A minibinder for a PPOX class F420-dependent oxidoreductase

The starting design is a 79-residue helical minibinder resting against a helix and the adjoining loop region of its target, a PPOX class F420-dependent oxidoreductase from unclassified Chloroflexota. All structures and binding effects here come from computation, not experiment.

Target sequence: MADEKPSIQFSERQRAYLAYPHYAVLATLSADGSPQLSTTWFGLEGDKIVINIEKESLKARHIKRDPRVAISIPHGGRYVAIKGRAEFDENQDQTEARADLIKLGYRYYGSIEGMNQVESFGSAPRLTIYIIPEKITSVGV

Starting binder: MKSNMSQKEKERYLLEQLKIIKDLKEKGKLSQKDRVEVVEYLAKKLGVDEEVIAIIVILVIQSGKVDDSHIKVFRKFSN

Co-folded model of the target and the binder:
């Protein structure tokens, strides 16, 4: 029986840093292997990073083809950076995917009124993605 | 007077209230102030964080539909 590799865990200091809604930079891989960067919201669920992106976006196409990702969460010379793999259900329920987006909106806007700003993101289908850490690096954290 | 609802009672009540909210929105009778007040009321009534109700109300307003998927969201975020 093959044992599952132990999950990589964030330290308490890293968790405290990630509790604040810093903007994150996501790296995905193009078809030719070159990196693509984009700014995104993130959340933390257990030891997984959660992001929510448009299902038909360029970064979603990258991740569907090659699940290797990196995400850096910088602030003022400090950062937590995660190298990992994207996990997602391509057929995920769209009500739940939209709910995940709205929940991230609450984290970043910080109020019920601010959550209404999520309506400006349009009605395009969403994809909730979990980034499973394989290596965590931090500076100043 | 009922002070505690079972989970099943909460879900049924929420579903009923979401249908009313959908109908009010369709009739143009659901202002932004009304949305805030409804969220506050339902969160208190159901004993959950306002965030949970706000997510679900926004889902209904955006989709124009109420179905069991909203109850699945309620279960997911109420724990």
């Amino acid at each position: 029986m093959a044992d599952e590799k132990p999950s990589i865990q964030f330290s308490e200091r890293q968790r405290a840093y990630l509790a604040y809604p810093h903007y994150a930079v996501l790296a995905t891989l193009s078809a030719d292997g070159s990196p693509q960067l984009s700014t995104t919201w993130f959340g933390l669920e257990g030891d997984k990073i959660v992001i929510n992106i448009e299902k038909e976006s360029l970064k979603a196409r990258h991740i569907k083809r090659d699940p290797r990702v990196a995400i850096s969460i910088p602030h003022g010379g400090r950062y937590v950076a995660i190298k990992g793999r994207a996990e997602f259900d391509e057929n995920q329920d769209q009500t739940e995917a939209r709910a995940d987006l709205i929940k991230l909106g609450y984290r970043y806007y910080g109020s019920i009124e601010g959550m209404n700003q999520v309506e400006s993101f349009g009605s395009a289908p969403r994809l909730t993605i979990y980034i499973i850490p394989e290596k965590i690096t931090s500076v100043g954290v | 007077m009922k002070s505690n609802m079972s989970q099943k009672e909460k879900e049924r009540y929420l579903l009923e209230q979401l249908k009313i909210i959908k109908d009010l929105k369709e009739k143009g009778k659901l202002s932004q102030k009304d949305r805030v007040e409804v969220v506050e009321y339902l969160a208190k009534k159901l004993g959950v964080d306002e965030e949970v109700i706000a997510i679900i109300v926004i889902l209904v307003i955006q989709s124009g539909k109420v179905d069991d998927s909203h109850i699945k969201v309620f279960r997911k975020f109420s724990n």

The binder's helix 3 lays Ile55, Ile58 and Leu59 against a patch around the target's Ala99, Ile102 and Met115. Helix 2 sets Val36 and Val39 on target Ile112, and helix 4 sets Val73 and Phe77 on target Ala99. Salt bridges ring the site, joining binder Arg35, Glu51, Lys72 and Lys76 to target Glu119, Lys103, Glu96 and Asp100, respectively. Every swap is made in the binder, and each variant is compared with the template, the best design so far.

Q: Is complex formation favoured or disfavoured by E51Q?

A: Neither, by prediction. Glu51, on helix 3, pairs with the target's Lys103 and leans on Tyr106. Glutamine keeps the tyrosine contact but loses the salt bridge, which suggests that this charge pair contributes little.

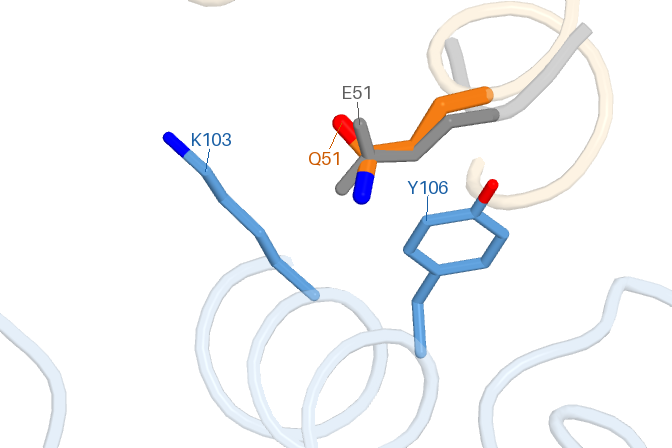
E51Q beside target Lys103 and Tyr106, with the old side chain gray, the new one orange and target residues blue. Here and below, any dashes link polar atoms that lie close in one sampled model; only those that persist from model to model count as bonds in the text.

Q: Would V73N be expected to raise or lower binding?

A: Lower it, most likely, and by a lot. Val73, on helix 4, packs against target Glu96 and Ala99, whereas asparagine only grazes that surface. Binder Ser69 also loses its hydrogen bond to Thr95, and binder Ala54 leaves Met115. A polar amide probably makes a poor substitute for valine's snug hydrocarbon.

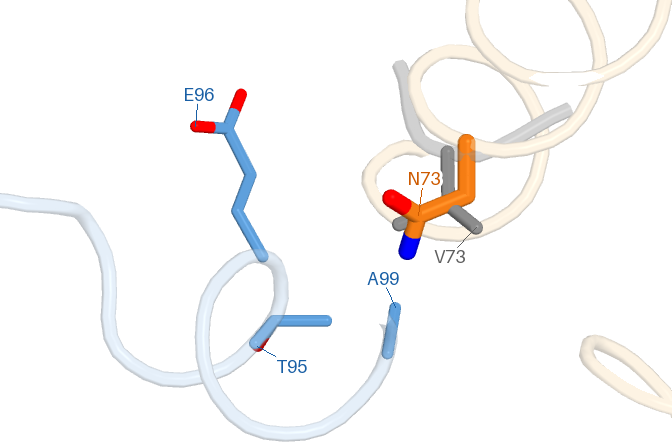
V73N with target Thr95, Glu96 and Ala99.

Q: What's the binding verdict on Q32H with R35K?

A: Favourable: stronger predicted binding. On helix 2, Gln32 hydrogen-bonds to target Asn116, while the histidine rests against Glu113 in the loop. Lysine preserves the arginine's salt bridge to Glu119. The new loop contact may help, but the credit cannot be divided between the swaps. Both are carried forward in a new template.

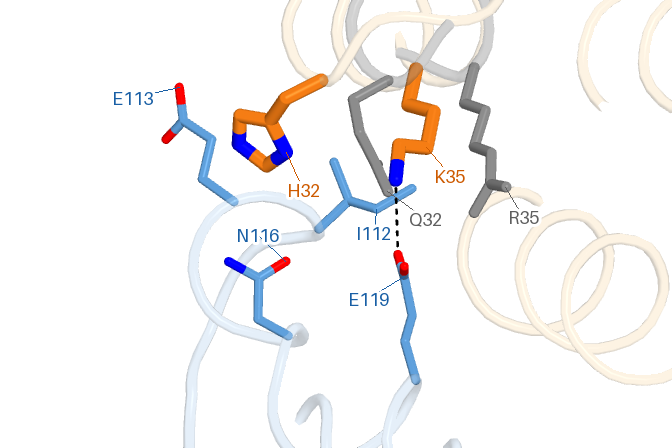
Q32H and R35K with target Ile112, Glu113, Asn116 and Glu119.

Q: Does E50W with K76R affect how the binder holds the target?

A: It doesn't appear to in the model. Glu50, on helix 3, has no lasting contact, while tryptophan reaches target Tyr106 and Ile112. On helix 4, arginine keeps Lys76's bridge to Asp100, adds one to Glu96 and hydrogen-bonds to Tyr130. However, binder Lys35 loses Glu119, and binder Gln62 loses a hydrogen bond to the Val118 backbone. Gains and losses may cancel, and the template stays.

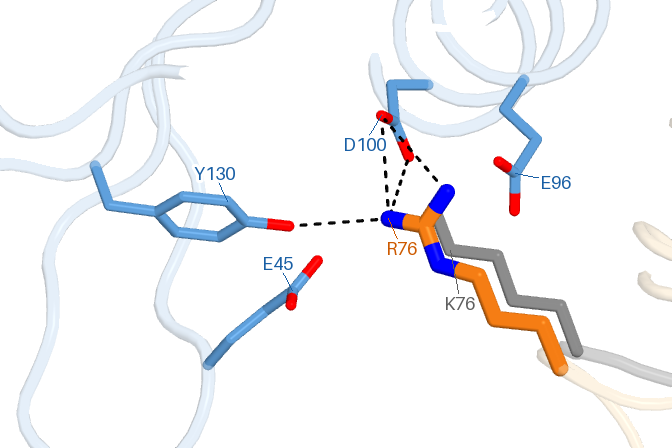
K76R with target Glu96, Asp100 and Tyr130.

Q: What's the likely effect of H32N with E51K?

A: Likely a loss in binding. Asparagine gives up the histidine's contact with target Glu113 and only brushes Asn116. Lys51 still touches Tyr106, but puts a positive charge near the target's Lys103 in place of a salt bridge. Either the lost packing or charge repulsion could be responsible.

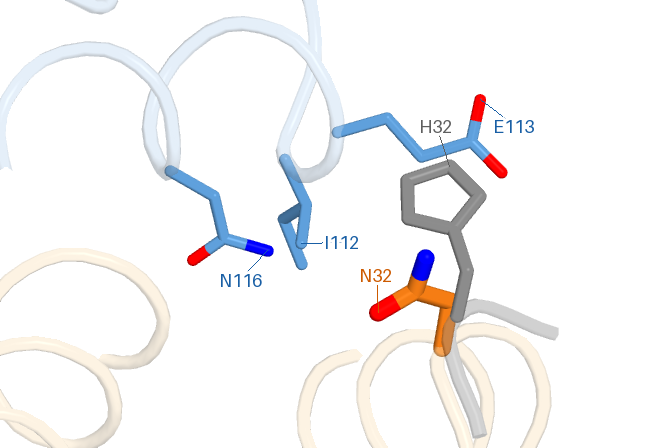
H32N with target Ile112, Glu113 and Asn116.

Q: Would the K35N variant bind less well than the template?

A: Yes, less well, according to the prediction. Lys35 reaches target Glu119, while the shorter, neutral asparagine finds no stable partner. Binder Gln62 also loses its bond to the Val118 backbone. Length and positive charge seem useful here.

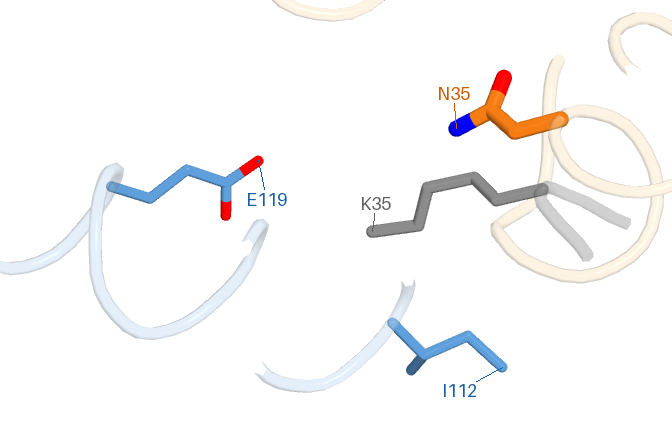
K35N with target Ile112 and Glu119.

Q: Does F77W favour or disfavour the complex?

A: It is predicted to disfavour it. Both phenylalanine and tryptophan lie against target Ala99 and Lys103 from helix 4, so the contacts don't explain the loss. The larger ring may simply fit less comfortably.

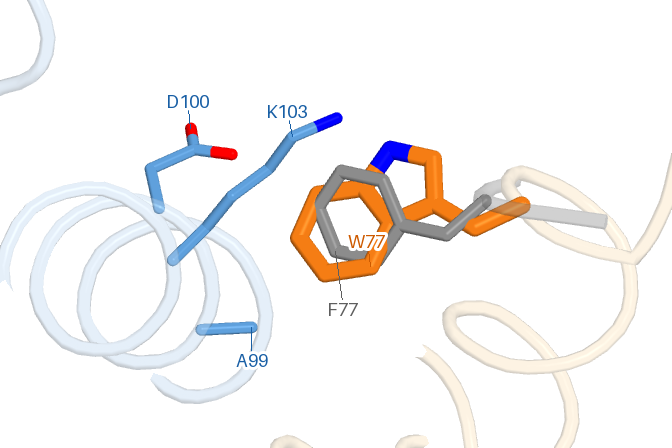
F77W with target Ala99, Asp100 and Lys103.

Q: Relative to the template, should E51W with L59F raise or lower binding?

A: Lower it sharply, most likely. Tryptophan trades the salt bridge for packing on target Lys103 and keeps Tyr106. Leu59, on helix 3, touches target Thr95, Arg98, Ala99 and Ile102, but phenylalanine keeps only Thr95 and Arg98. Binder Ser69 also comes away from Thr95. The ring may be too bulky for leucine's seat, though the tryptophan could share the blame.

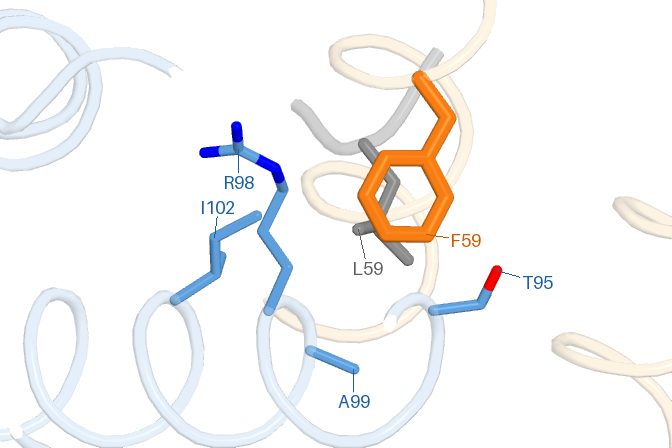
L59F with target Thr95, Arg98, Ala99 and Ile102.

Q: What's the verdict on K35W?

A: Unfavourable: weaker predicted binding. Tryptophan abandons the bridge to target Glu119 and lies on Ser111, Ile112 and Met115, while binder Gln62 shifts its backbone hydrogen bond from Val118 to Met115. As with asparagine, the charge pair is gone, and the added packing apparently cannot replace it.

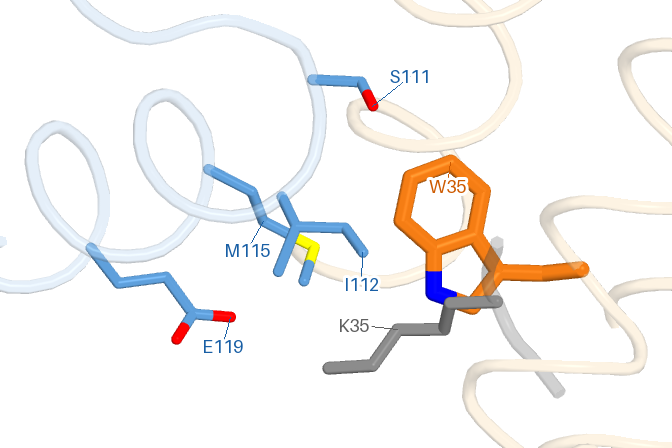
K35W with target Ser111, Ile112, Met115 and Glu119.

Q: Does E51M make a difference to binding?

A: It doesn't appear to in the prediction. Methionine, like glutamine, keeps the contact with target Tyr106 and drops the bridge to Lys103. Two uncharged replacements now suggest that the bridge is dispensable. The template keeps Glu51.

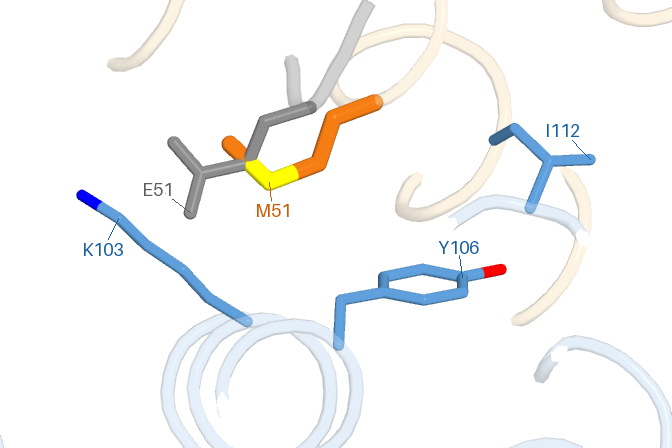
E51M with target Lys103, Tyr106 and Ile112.

Q: What is I55W with S69E likely to do?

A: A large loss in binding is likely. In the template, Ile55 fits against target Ala99, Ile102 and Lys103, and Ser69 hydrogen-bonds to Thr95 from helix 4. The variant has no reliable bound arrangement, so its contacts are unknown. Tryptophan might crowd the centre of the interface, or glutamate might be too long and charged for serine's place.

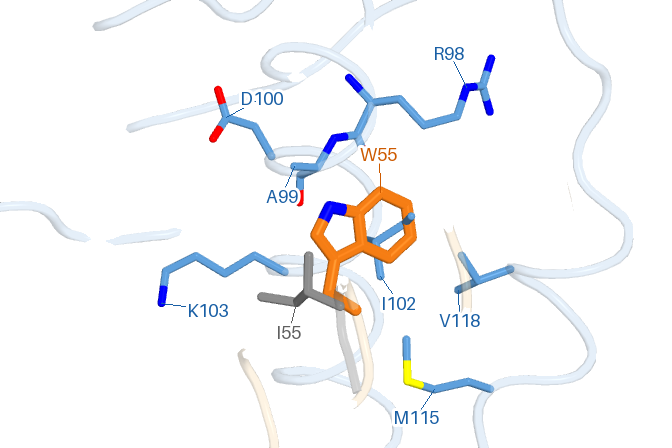
I55W, with the variant laid onto the earlier design's pose, near target Ala99, Ile102 and Lys103.

Q: Would a variant with H32N and L59F bind less well?

A: Yes, it is predicted to bind far less well. The swaps remove the histidine on target Glu113 and the leucine on Ala99 and Ile102, and the binder can no longer be placed with confidence. Each swap has appeared in another losing pair, but neither has been tried alone, so their shares are uncertain.

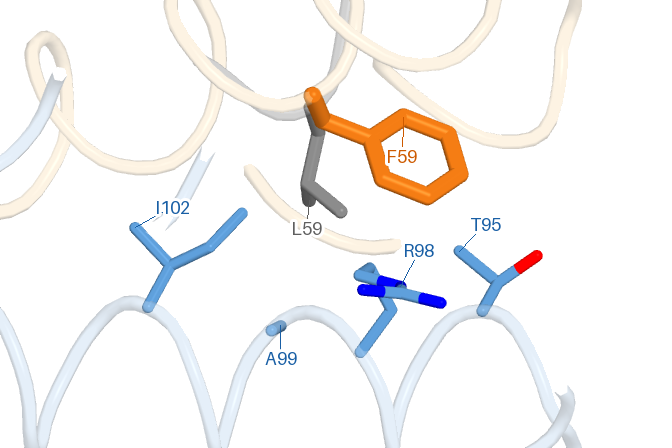
L59F with target Thr95, Arg98, Ala99 and Ile102.

Q: Is the complex favoured or disfavoured by L59S with S69D?

A: Strongly disfavoured in the model, with no trustworthy placement from which to read contacts. Serine would offer little of leucine's nonpolar bulk to target Ala99 and Ile102. Aspartate would replace the hydroxyl that bonds to Thr95 with a negative charge, not far from the target's Glu96. Either could be costly.

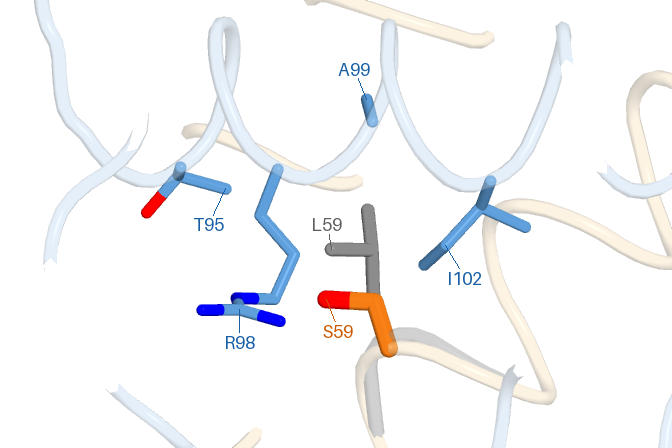
L59S, with the variant laid onto the earlier design's pose, near target Thr95, Arg98, Ala99 and Ile102.

Q: Would you expect A54F to raise or lower binding?

A: Raise it, most likely. In the template, Ala54 on helix 3 touches only target Tyr106. Phenylalanine reaches Ile102, Tyr106, Ile112, Met115 and Val118, apparently filling a hydrophobic hollow that alanine leaves open. Elsewhere, binder His32 gains a hydrogen bond to Glu113, Glu40 meets Ile112, and Lys76 pairs with Glu96. This variant becomes the template.

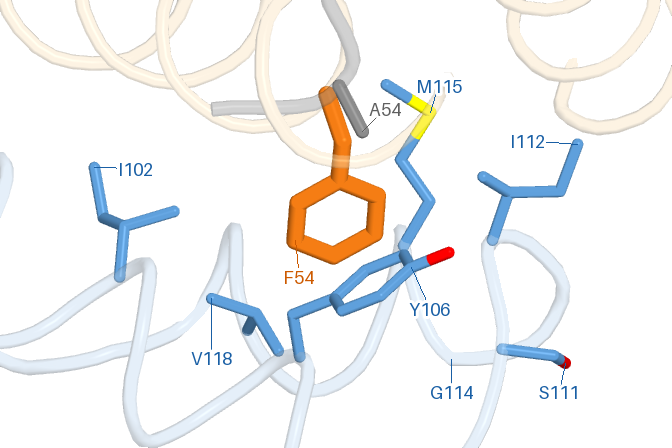
A54F with target Ile102, Tyr106, Ile112, Met115 and Val118.

Q: What's the binding verdict on E40K with I56L?

A: Indifferent: no real change is predicted. On helix 2, lysine touches target Ile112 as glutamate does, so that contact probably cares little about charge. Neither side chain at position 56, on helix 3, stays in touch with the target. Binder Lys76 loses its bridge to Glu96 at no evident net cost, and the template stands.

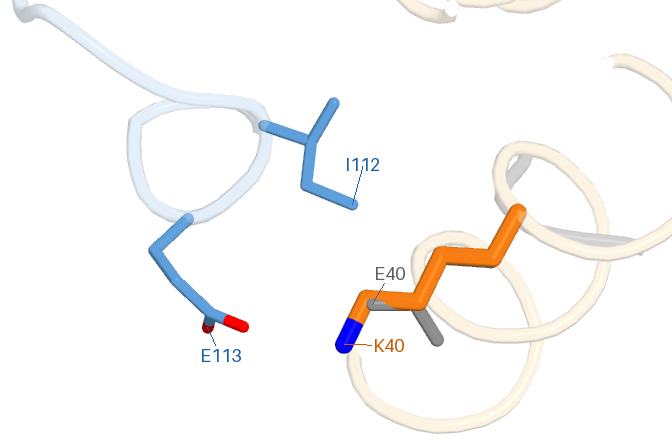
E40K with target Ile112 and Glu113.

Q: Can you tell whether V36N affects binding?

A: It seems to: predicted binding weakens greatly. Val36, on helix 2, covers target Ile112 and Glu113, while asparagine keeps only Ile112. Nearby, binder His32 loses its hold on Glu113 and Asn116. The valine probably gives Ile112 a nonpolar partner and steadies this edge of the interface.

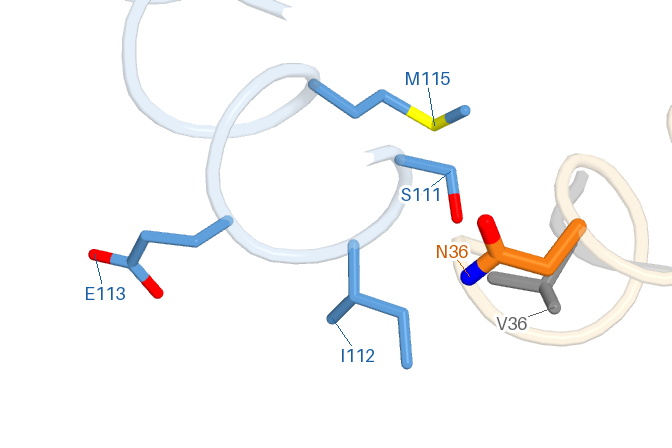
V36N with target Ser111, Ile112, Glu113 and Met115.

Q: What's the likely effect of I61V with F77L?

A: Likely no real change in binding. Valine keeps Ile61's contact with target Glu119 from helix 3. Leucine loses the phenylalanine's packing on Ala99 and Lys103, and binder Glu51 now merely rests against Lys103 without a salt bridge. The ring at 77 may be dispensable, unless the valine is compensating. Neither swap is kept.

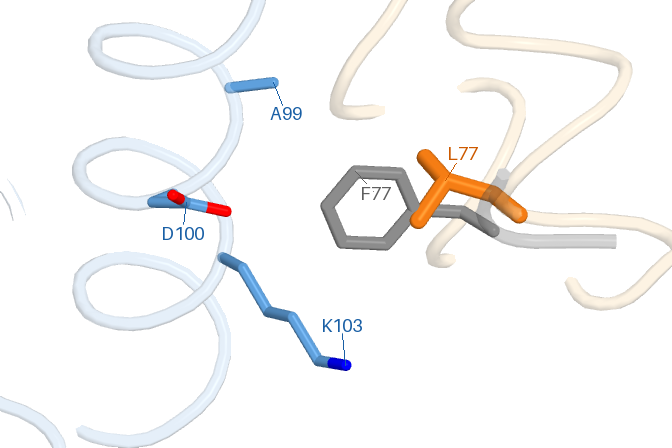
F77L with target Ala99, Asp100 and Lys103.

Q: Would I61V alone bind less well than the template?

A: No, it is expected to bind about as well, and the template stays. Valine is a carbon shorter than isoleucine but still touches target Glu119. Compensation in the previous variant therefore looks unlikely, so position 77 seems to tolerate leucine better than tryptophan.

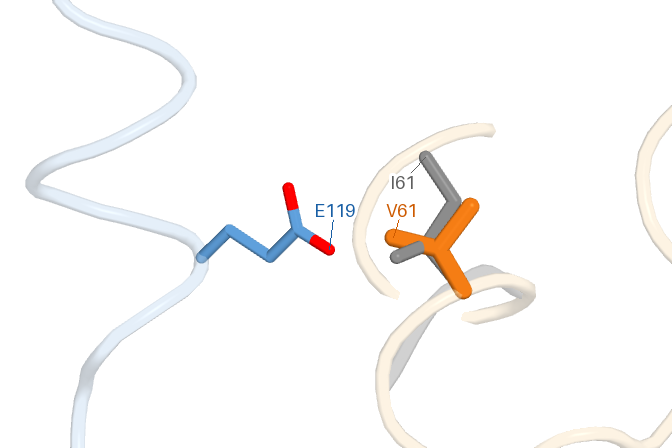
I61V with target Glu119.

The best design overall carries Q32H, R35K and A54F. It is predicted to bind far better than the starting design, with a confidently modelled interface.

Final binder: MKSNMSQKEKERYLLEQLKIIKDLKEKGKLSHKDKVEVVEYLAKKLGVDEEVIFIIVILVIQSGKVDDSHIKVFRKFSN

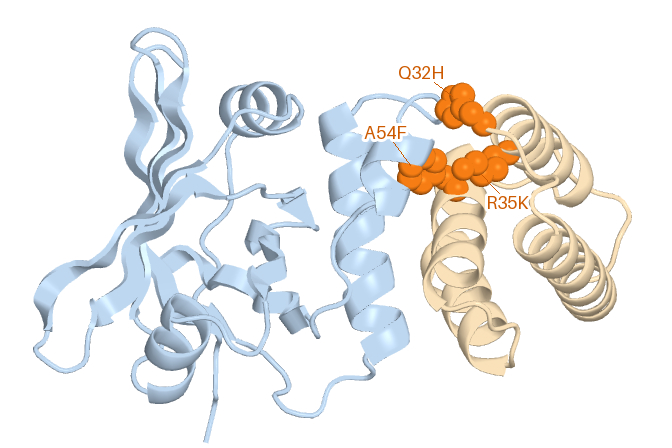
The final complex, with the target pale blue, the binder pale orange and the side chains that differ from the start as orange spheres.

For this target, the predictions favour a well-fitted hydrophobic centre. They favour phenylalanine at binder position 54, among target Ile102, Tyr106, Ile112, Met115 and Val118, and valines at 36 and 73, against Ile112 and Ala99. Binder Ile55, Leu59 and Ser69 look worth keeping, though they were changed only in paired swaps. At the edge, the predictions favour histidine at 32 beside target Glu113 and Asn116, together with lysine at 35 reaching Glu119.

Binder positions 40, 50, 56, 61 and 76 appear more forgiving, and 51 accepts glutamine or methionine. The predictions argue against asparagine in place of either valine, against asparagine or tryptophan at 35, and against tryptophan at 77. More tentatively, they discourage aromatic rings at 55 and 59, serine at 59 and acidic residues at 69. Extra bulk seems to pay where the target has a nonpolar hollow to receive it.